Designing a nanobody against the pyruvate dehydrogenase complex repressor

The target is the pyruvate dehydrogenase complex repressor from Gammaproteobacteria: MAYSKIRQPKLSDVIEQQLEFLILEGTLRPGEKLPPERELAKQFDVSRPSLREAIQRLEAKGLLLRRQGGGTFVQSSLWQSFSDPAGGAALRPS

The starting nanobody, numbered sequentially along its chain, is: QVQLQESGGGLVQPGGSLRLSCTASESILRFIIMGWYRQISGKERELVARIWSGGDYTDYSDSVKGRFTITRDNTKNTVYLQMNSLKRGDTAVYYCNAERIRSGRIENIWGQGTQVTVSS

In silico complex, binder last:
């Protein structure tokens, strides 16, 4: 087949979809810190741009929060109710 | 605790085929990556093939591209390695691996291994 890339999704979409699933079904819990982006990229043997794109999309969805001083954290309305006084409605699906 | 159970190894002639199976004790959707590694006698364990659980994205080592195919069946919590056109150099112990994020770290879970021997 001449267009093999048509048969395989973009890696950034795959990473985003998988992390989103794990957050929404509860395997990755609110307040949990993800491994550093560099370690994720190294361990999963993926390009940093692909991983960064996925993380940025999850941040835009309100599922991840990147904090000043480092670290990416899982978010949900439960997290906002108990751990983050900034307000859960802004981070939960609206 | 998560367990991975491999099956399907054995003795096969050059040019033959085998299918390896790896069944997980919980949903494979909870892992980010599953894959197969092999250890050829006297060498370090090496990647053979891997598959991302979220989107069927696959990677293969150059030595097996076009001959081996990794697939998954989420309903059976099983990942398969179809090995075609086997060569004597494919003789190794084949290990199933799963990777997940847990407690801020990447956790690797390994099976016990299954022997594949390619000999005439």
């Amino acid at each position: 087949m001449a267009y093999s890339k048509i048969r395989q999704p973009k890696l950034s979409d795959v990473i985003e979809q998988q992390l989103e699933f794990l957050i929404l079904e509860g395997t990755l819990r609110p307040g949990e810190k993800l491994p550093p982006e560099r370690e994720l990229a190294k361990q999963f043997d993926v390009s940093r741009p692909s991983l960064r794109e996925a993380i940025q999309r999850l941040e835009a969805k309100g599922l991840l929060l990147r904090r000043q001083g480092g670290g990416t954290f899982v978010q949900s309305s439960l997290w906002q109710s108990f751990s983050d006084p900034a307000g859960g409605a802004a981070l939960r699906p609206s | 605790q998560v367990q991975l159970q491999e099956s399907g190894g054995g003795l096969v002639q050059p040019g033959g085929s085998l299918r390896l199976s790896c069944t997980a004790s919980e949903s494979i959707l909870r892992f980010i990556i599953m894959g197969w590694y092999r250890q050829i006698s006297g060498k370090e364990r090496e990647l053979v093939a891997r598959i991302w659980s979220g989107g069927d994205y696959t990677d293969y080592s150059d030595s097996v591209k076009g001959r081996f195919t990794i697939t998954r069946d989420n309903t059976k919590n099983t990942v398969y390695l179809q090995m075609n056109s086997l060569k004597r150099g494919d003789t190794a112990v084949y290990y199933c691996n799963a990777e997940r994020i847990r407690s801020g770290r990447i956790e690797n879970i390994w099976g016990q291994g299954t022997q594949v021997t390619v000999s005439s």

All structures and binding effects described here are computed predictions, not measurements.

Variant 1. The R50Q mutation in CDR2 is predicted to hurt binding badly. In the starting design, our first reference, Arg50 hydrogen-bonds to the backbone of target Phe44 and Asp45. The shorter, uncharged glutamine makes no stable contact, probably because it cannot reach that far. Binder Leu29 and Phe31 also lose their backbone hydrogen bonds to target Gln18. Arg50 stays.

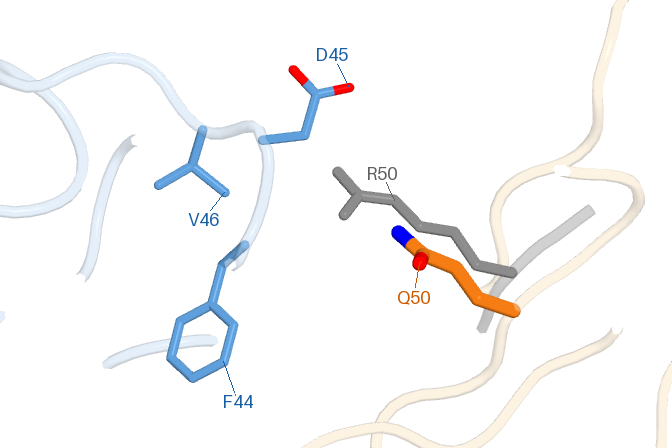
R50Q beside target Phe44, Asp45 and Val46, with the old side chain gray, the new one orange and target residues blue. Throughout, dashed lines are the polar contacts of just the one model drawn; the description keeps to bonds found in a majority of the models.

Variant 2. The modelled interface with S53T in CDR2 and E99L in CDR3 is better than the reference's. Binder residue 53 only grazes target Gln18 before and after. Glu99 packs against target Phe44, whereas leucine lightly touches Gln43 and Phe44. Removing a charge beside an aromatic ring may help, though the mutations are not tested separately. This variant becomes the reference.

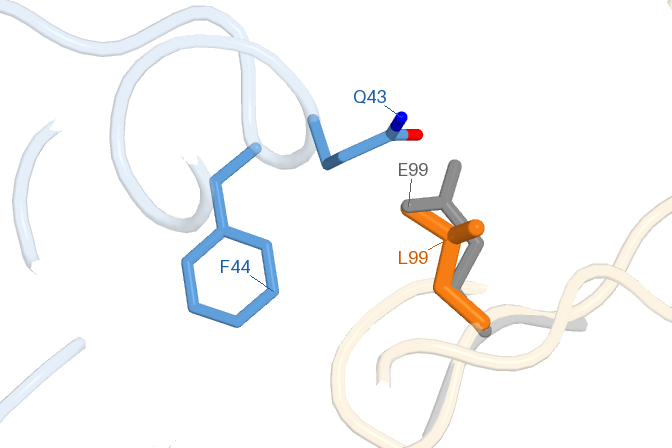
E99L with target Gln43 and Phe44.

Variant 3. With G54E in CDR2 and L99N in place, predicted binding is weaker than for the reference. Glu54 keeps glycine's backbone hydrogen bond to target Gln18 and adds packing on Gln17, Gln18 and Phe21. However, Asn99 loses touch with the target, and the hydrogen bonds from binder Leu29 to target Gln18 and from Arg50 to target Asp45 disappear. These losses may outweigh the new packing. Neither mutation is kept.

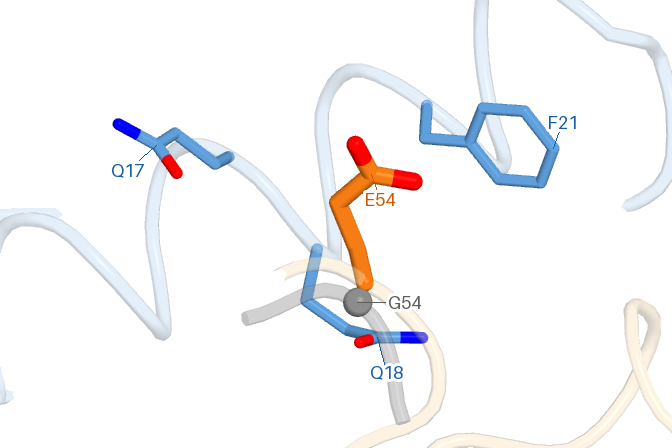
G54E with target Gln17, Gln18 and Phe21.

Variant 4. The R102K and G104S pair in CDR3 is predicted to be neutral for binding. Lys102, like the arginine, only brushes target Glu32. Gly104 skims the target loop from Glu32 to Pro35, while serine packs on Lys33 and hydrogen-bonds to its backbone. An extra bond at the interface's edge may earn little because it competes with water. The reference stands.

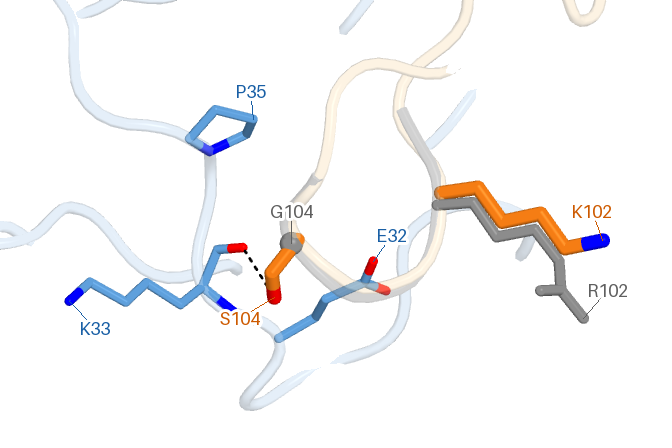
G104S and R102K with target Glu32, Lys33 and Pro35.

Variant 5. The computed interface with I32T in CDR1 and G104P is about as good as the reference's. Ile32 packs on target Gln18, Leu22 and Phe44; the smaller threonine keeps all but Leu22. Pro104 sits only loosely against the target loop, and binder Ser103 exchanges its backbone hydrogen bond to target Glu32 for side-chain contacts. The pair is not adopted.

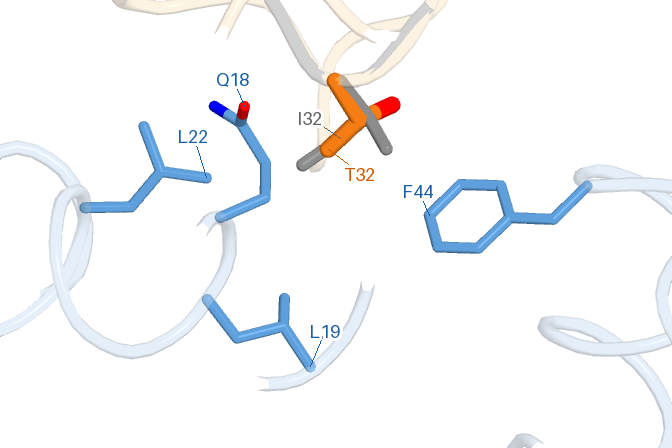
I32T with target Gln18, Leu19, Leu22 and Phe44.

Variant 6. With I32L and G104L, modelled binding is far weaker than for the reference. Leu32 retains target Leu22 and Phe44 but trades Gln18 for Leu19. Leu104 packs on target Lys33 and bonds to its backbone, while binder Ser103 loses its backbone bond to Glu32. Isoleucine and threonine both branch next to the backbone and leucine does not, so shape may matter at 32, although Leu104 could also be responsible. Both mutations are dropped.

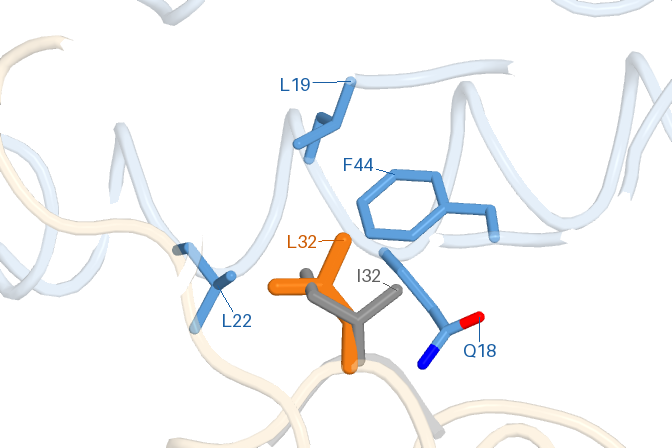
I32L with target Gln18, Leu19, Leu22 and Phe44.

Variant 7. Combining Y57T in CDR2 with R105D in CDR3 is predicted to hurt binding. Tyr57 covers target Leu11 and Val14, but threonine reaches only Val14. Residue 105 merely grazes target Pro35 with either charge, and binder Gly104 gains a backbone bond to target Lys33. The reduced hydrophobic cover is a plausible cost, as is the charge reversal. The reference is unchanged.

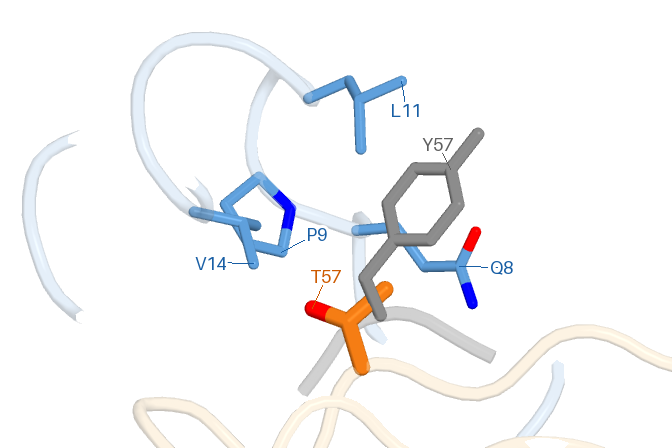
Y57T with target Gln8, Pro9, Leu11 and Val14.

Variant 8. The predicted interface with F31W in CDR1 and I101A in CDR3 is much worse than the reference's. Ile101 packs among target Leu28, Pro35 and Leu40, whereas alanine packs only on Leu22, probably leaving that greasy patch underfilled. Trp31 lacks the backbone bond that Phe31 makes to target Gln18. Binder Leu29 and Gly54 lose theirs too, and Leu29 comes off target Phe21. With two regions disturbed, neither mutation can be singled out, and neither is kept.

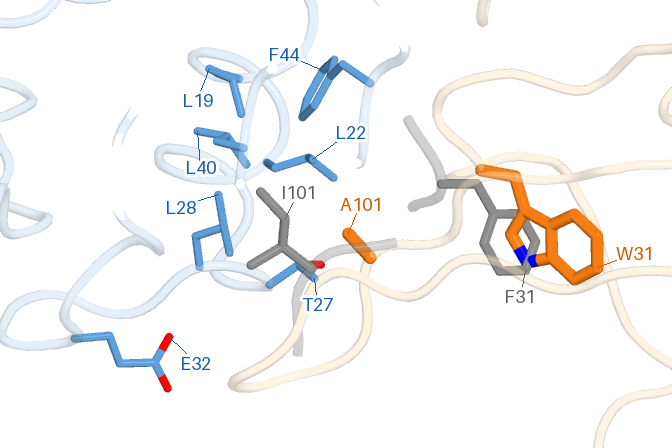
I101A and F31W with target Leu19, Leu22, Thr27, Leu28, Glu32, Leu40 and Phe44.

Variant 9. With W52M and T53Q in CDR2, expected binding is about the same as for the reference. Trp52 spans target Leu11, Val14, Ile15, Phe44 and Val46; methionine, also hydrophobic, holds the first three. Gln53 packs on target Gln18, which threonine only grazes, and this may offset the loss. The reference stays.

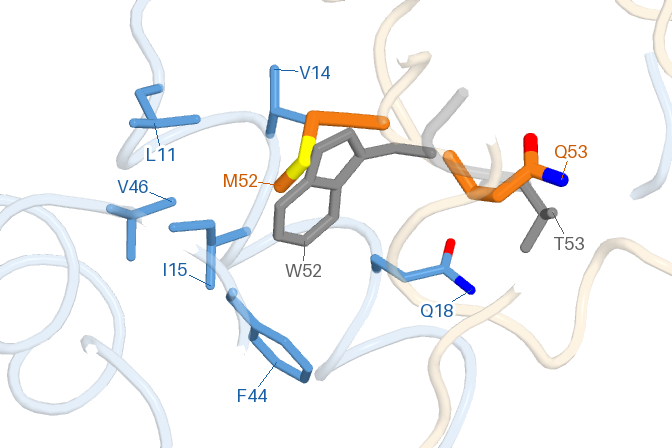
W52M and T53Q with target Leu11, Val14, Ile15, Gln18, Phe44 and Val46.

Variant 10. The I33V mutation in CDR1, together with L99W, is predicted to be neutral. Valine gives up Ile33's packing on target Phe44, while Trp99 extends over Leu40, Gln43 and Phe44. Backbone bonds to target Gln18 are lost at binder residues 29 and 31 and gained at 53. The contacts seem redistributed rather than improved, and the pair is set aside.

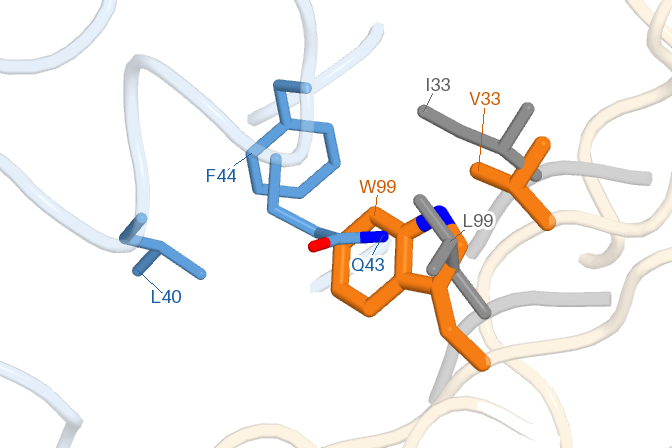
L99W and I33V with target Leu40, Gln43 and Phe44.

Variant 11. The modelled interface for G54A is roughly equal to the reference's. Alanine preserves the backbone hydrogen bond to target Gln18 and adds packing on that residue, while binder Leu99 settles against target Gln43. The methyl group fits without a clear benefit, so this variant is not adopted.

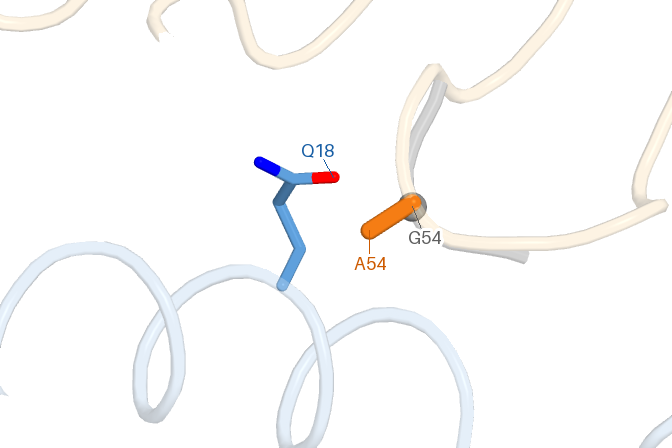
G54A with target Gln18.

Variant 12. With R30K in CDR1 and G55S in CDR2, predicted binding is stronger than for the reference. Arg30, salt-bridged to target Glu25 in the starting design, only brushes Leu22, Glu25 and Thr27 in the reference; lysine brushes just Leu22 and Thr27. Ser55 adds a faint contact with target Gln18 to glycine's with Val14, and binder Leu29 loses its backbone bond to Gln18. These contacts do not explain the gain. Both mutations enter the reference.

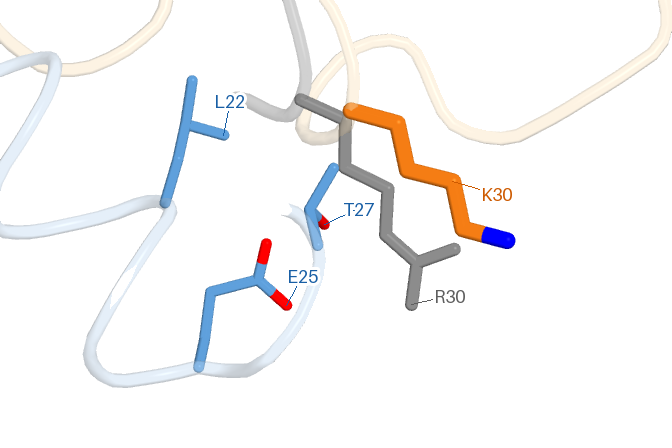
R30K with target Leu22, Glu25 and Thr27.

Variant 13. The L99H and R105F pair is predicted to hurt binding severely. Leu99 lightly touches target Gln43, whereas histidine packs on Phe44. Phe105, like arginine, hardly meets target Pro35, and binder Ile101 and Ser103 gain contacts. The contacts offer no explanation, though a polar group at 99 or the lost charge at 105 might contribute. Both mutations are discarded.

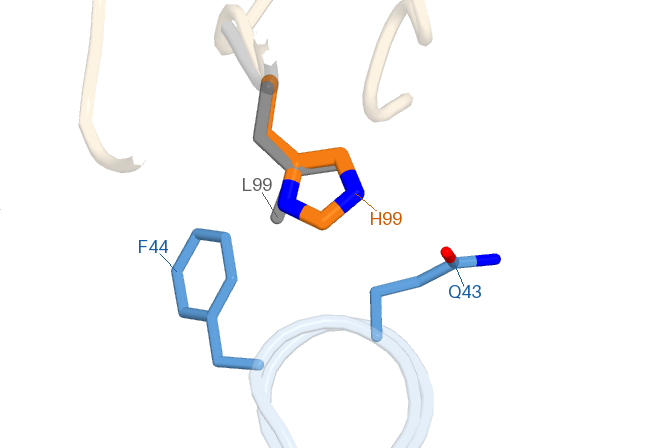
L99H with target Gln43 and Phe44.

Variant 14. The computed interface with G104F and R105I is worse than the reference's. Phe104 packs along target Lys33 to Pro36, where glycine has only light contact, and Ile105 still just grazes Pro35. Bulk at 104 may strain the binder's loop. Alternatively, Arg105 may matter indirectly, since all three variants replacing it fare worse, each with a second mutation. The reference holds.

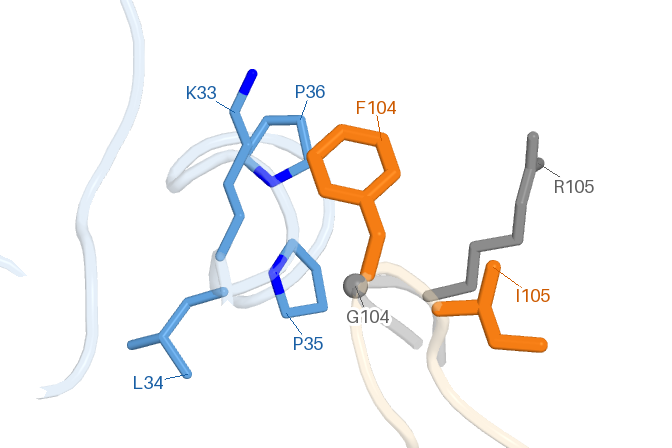
G104F and R105I with target Lys33, Leu34, Pro35 and Pro36.

Variant 15. With G54A on the reference that now carries Lys30 and Ser55, predicted binding is stronger. Glycine's backbone bonds only to target Gln18, whereas Ala54 bonds to both Gln17 and Gln18 and packs on them and Phe21. Binder Thr53 gains a backbone bond to Gln18, and Leu99 packs on target Gln43 and Phe44. The same mutation is neutral in variant 11, so the neighboring Ser55 may help seat it against the helix. This variant becomes the reference.

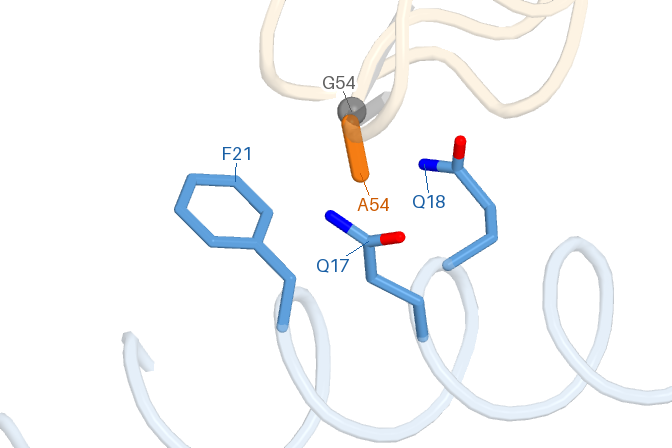
G54A with target Gln17, Gln18 and Phe21.

Variant 16. The I32M mutation is predicted to hurt binding. Methionine keeps isoleucine's packing on target Gln18, Leu22 and Phe44 and adds Leu19. Yet binder Phe31 loses its bond to Gln18, Arg50 its bond to Asp45, and Leu99 its packing on Gln43. The longer side chain may displace its neighbors, consistent with a preference for compact, beta-branched residues here. Ile32 is retained.

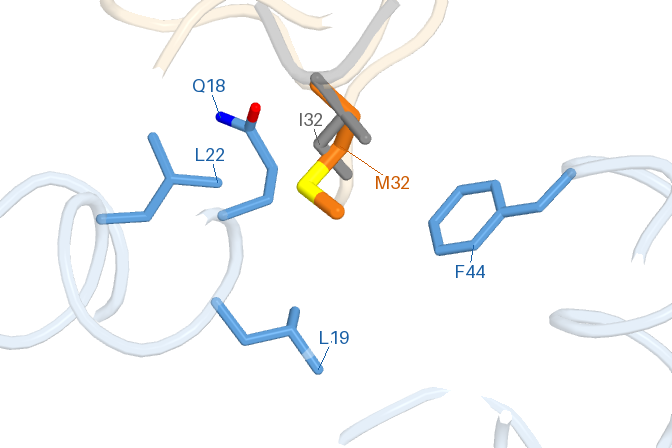
I32M with target Gln18, Leu19, Leu22 and Phe44.

The best design is variant 15, carrying R30K, S53T, G54A, G55S and E99L. It has a confidently modelled interface and is predicted to bind far better than the start.

Its sequence is: QVQLQESGGGLVQPGGSLRLSCTASESILKFIIMGWYRQISGKERELVARIWTASDYTDYSDSVKGRFTITRDNTKNTVYLQMNSLKRGDTAVYYCNALRIRSGRIENIWGQGTQVTVSS

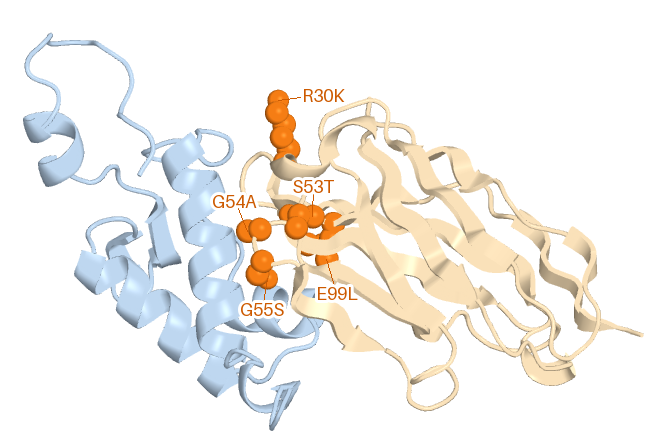
The final complex, with the target pale blue, the binder pale orange and side chains that differ from the start as orange spheres.

For this target, the predictions favor hydrophobic packing anchored by hydrogen bonds. Binder Arg50, the clearest single requirement, reaches the backbone of target Phe44 and Asp45. Binder Phe31, Thr53 and Ala54 offer backbone bonds to target Gln18, with a small side chain at 54 helping once Lys30 and Ser55 are present. Nonpolar binder residues cover the rest: Ile32 on target Leu22 and Phe44, Trp52 and Tyr57 around Val14, Leu99 on Gln43 and Phe44, and Ile101 on Leu28, Pro35 and Leu40.

The predictions argue against glutamine at binder position 50 and methionine at 32. Less certainly, because the evidence comes from paired mutations, they disfavor leucine at 32, small residues at 57 or 101, polar residues at 99, bulky ones at 104 and replacing Arg105. Added contacts tend not to pay when the existing hydrogen bonds are disturbed.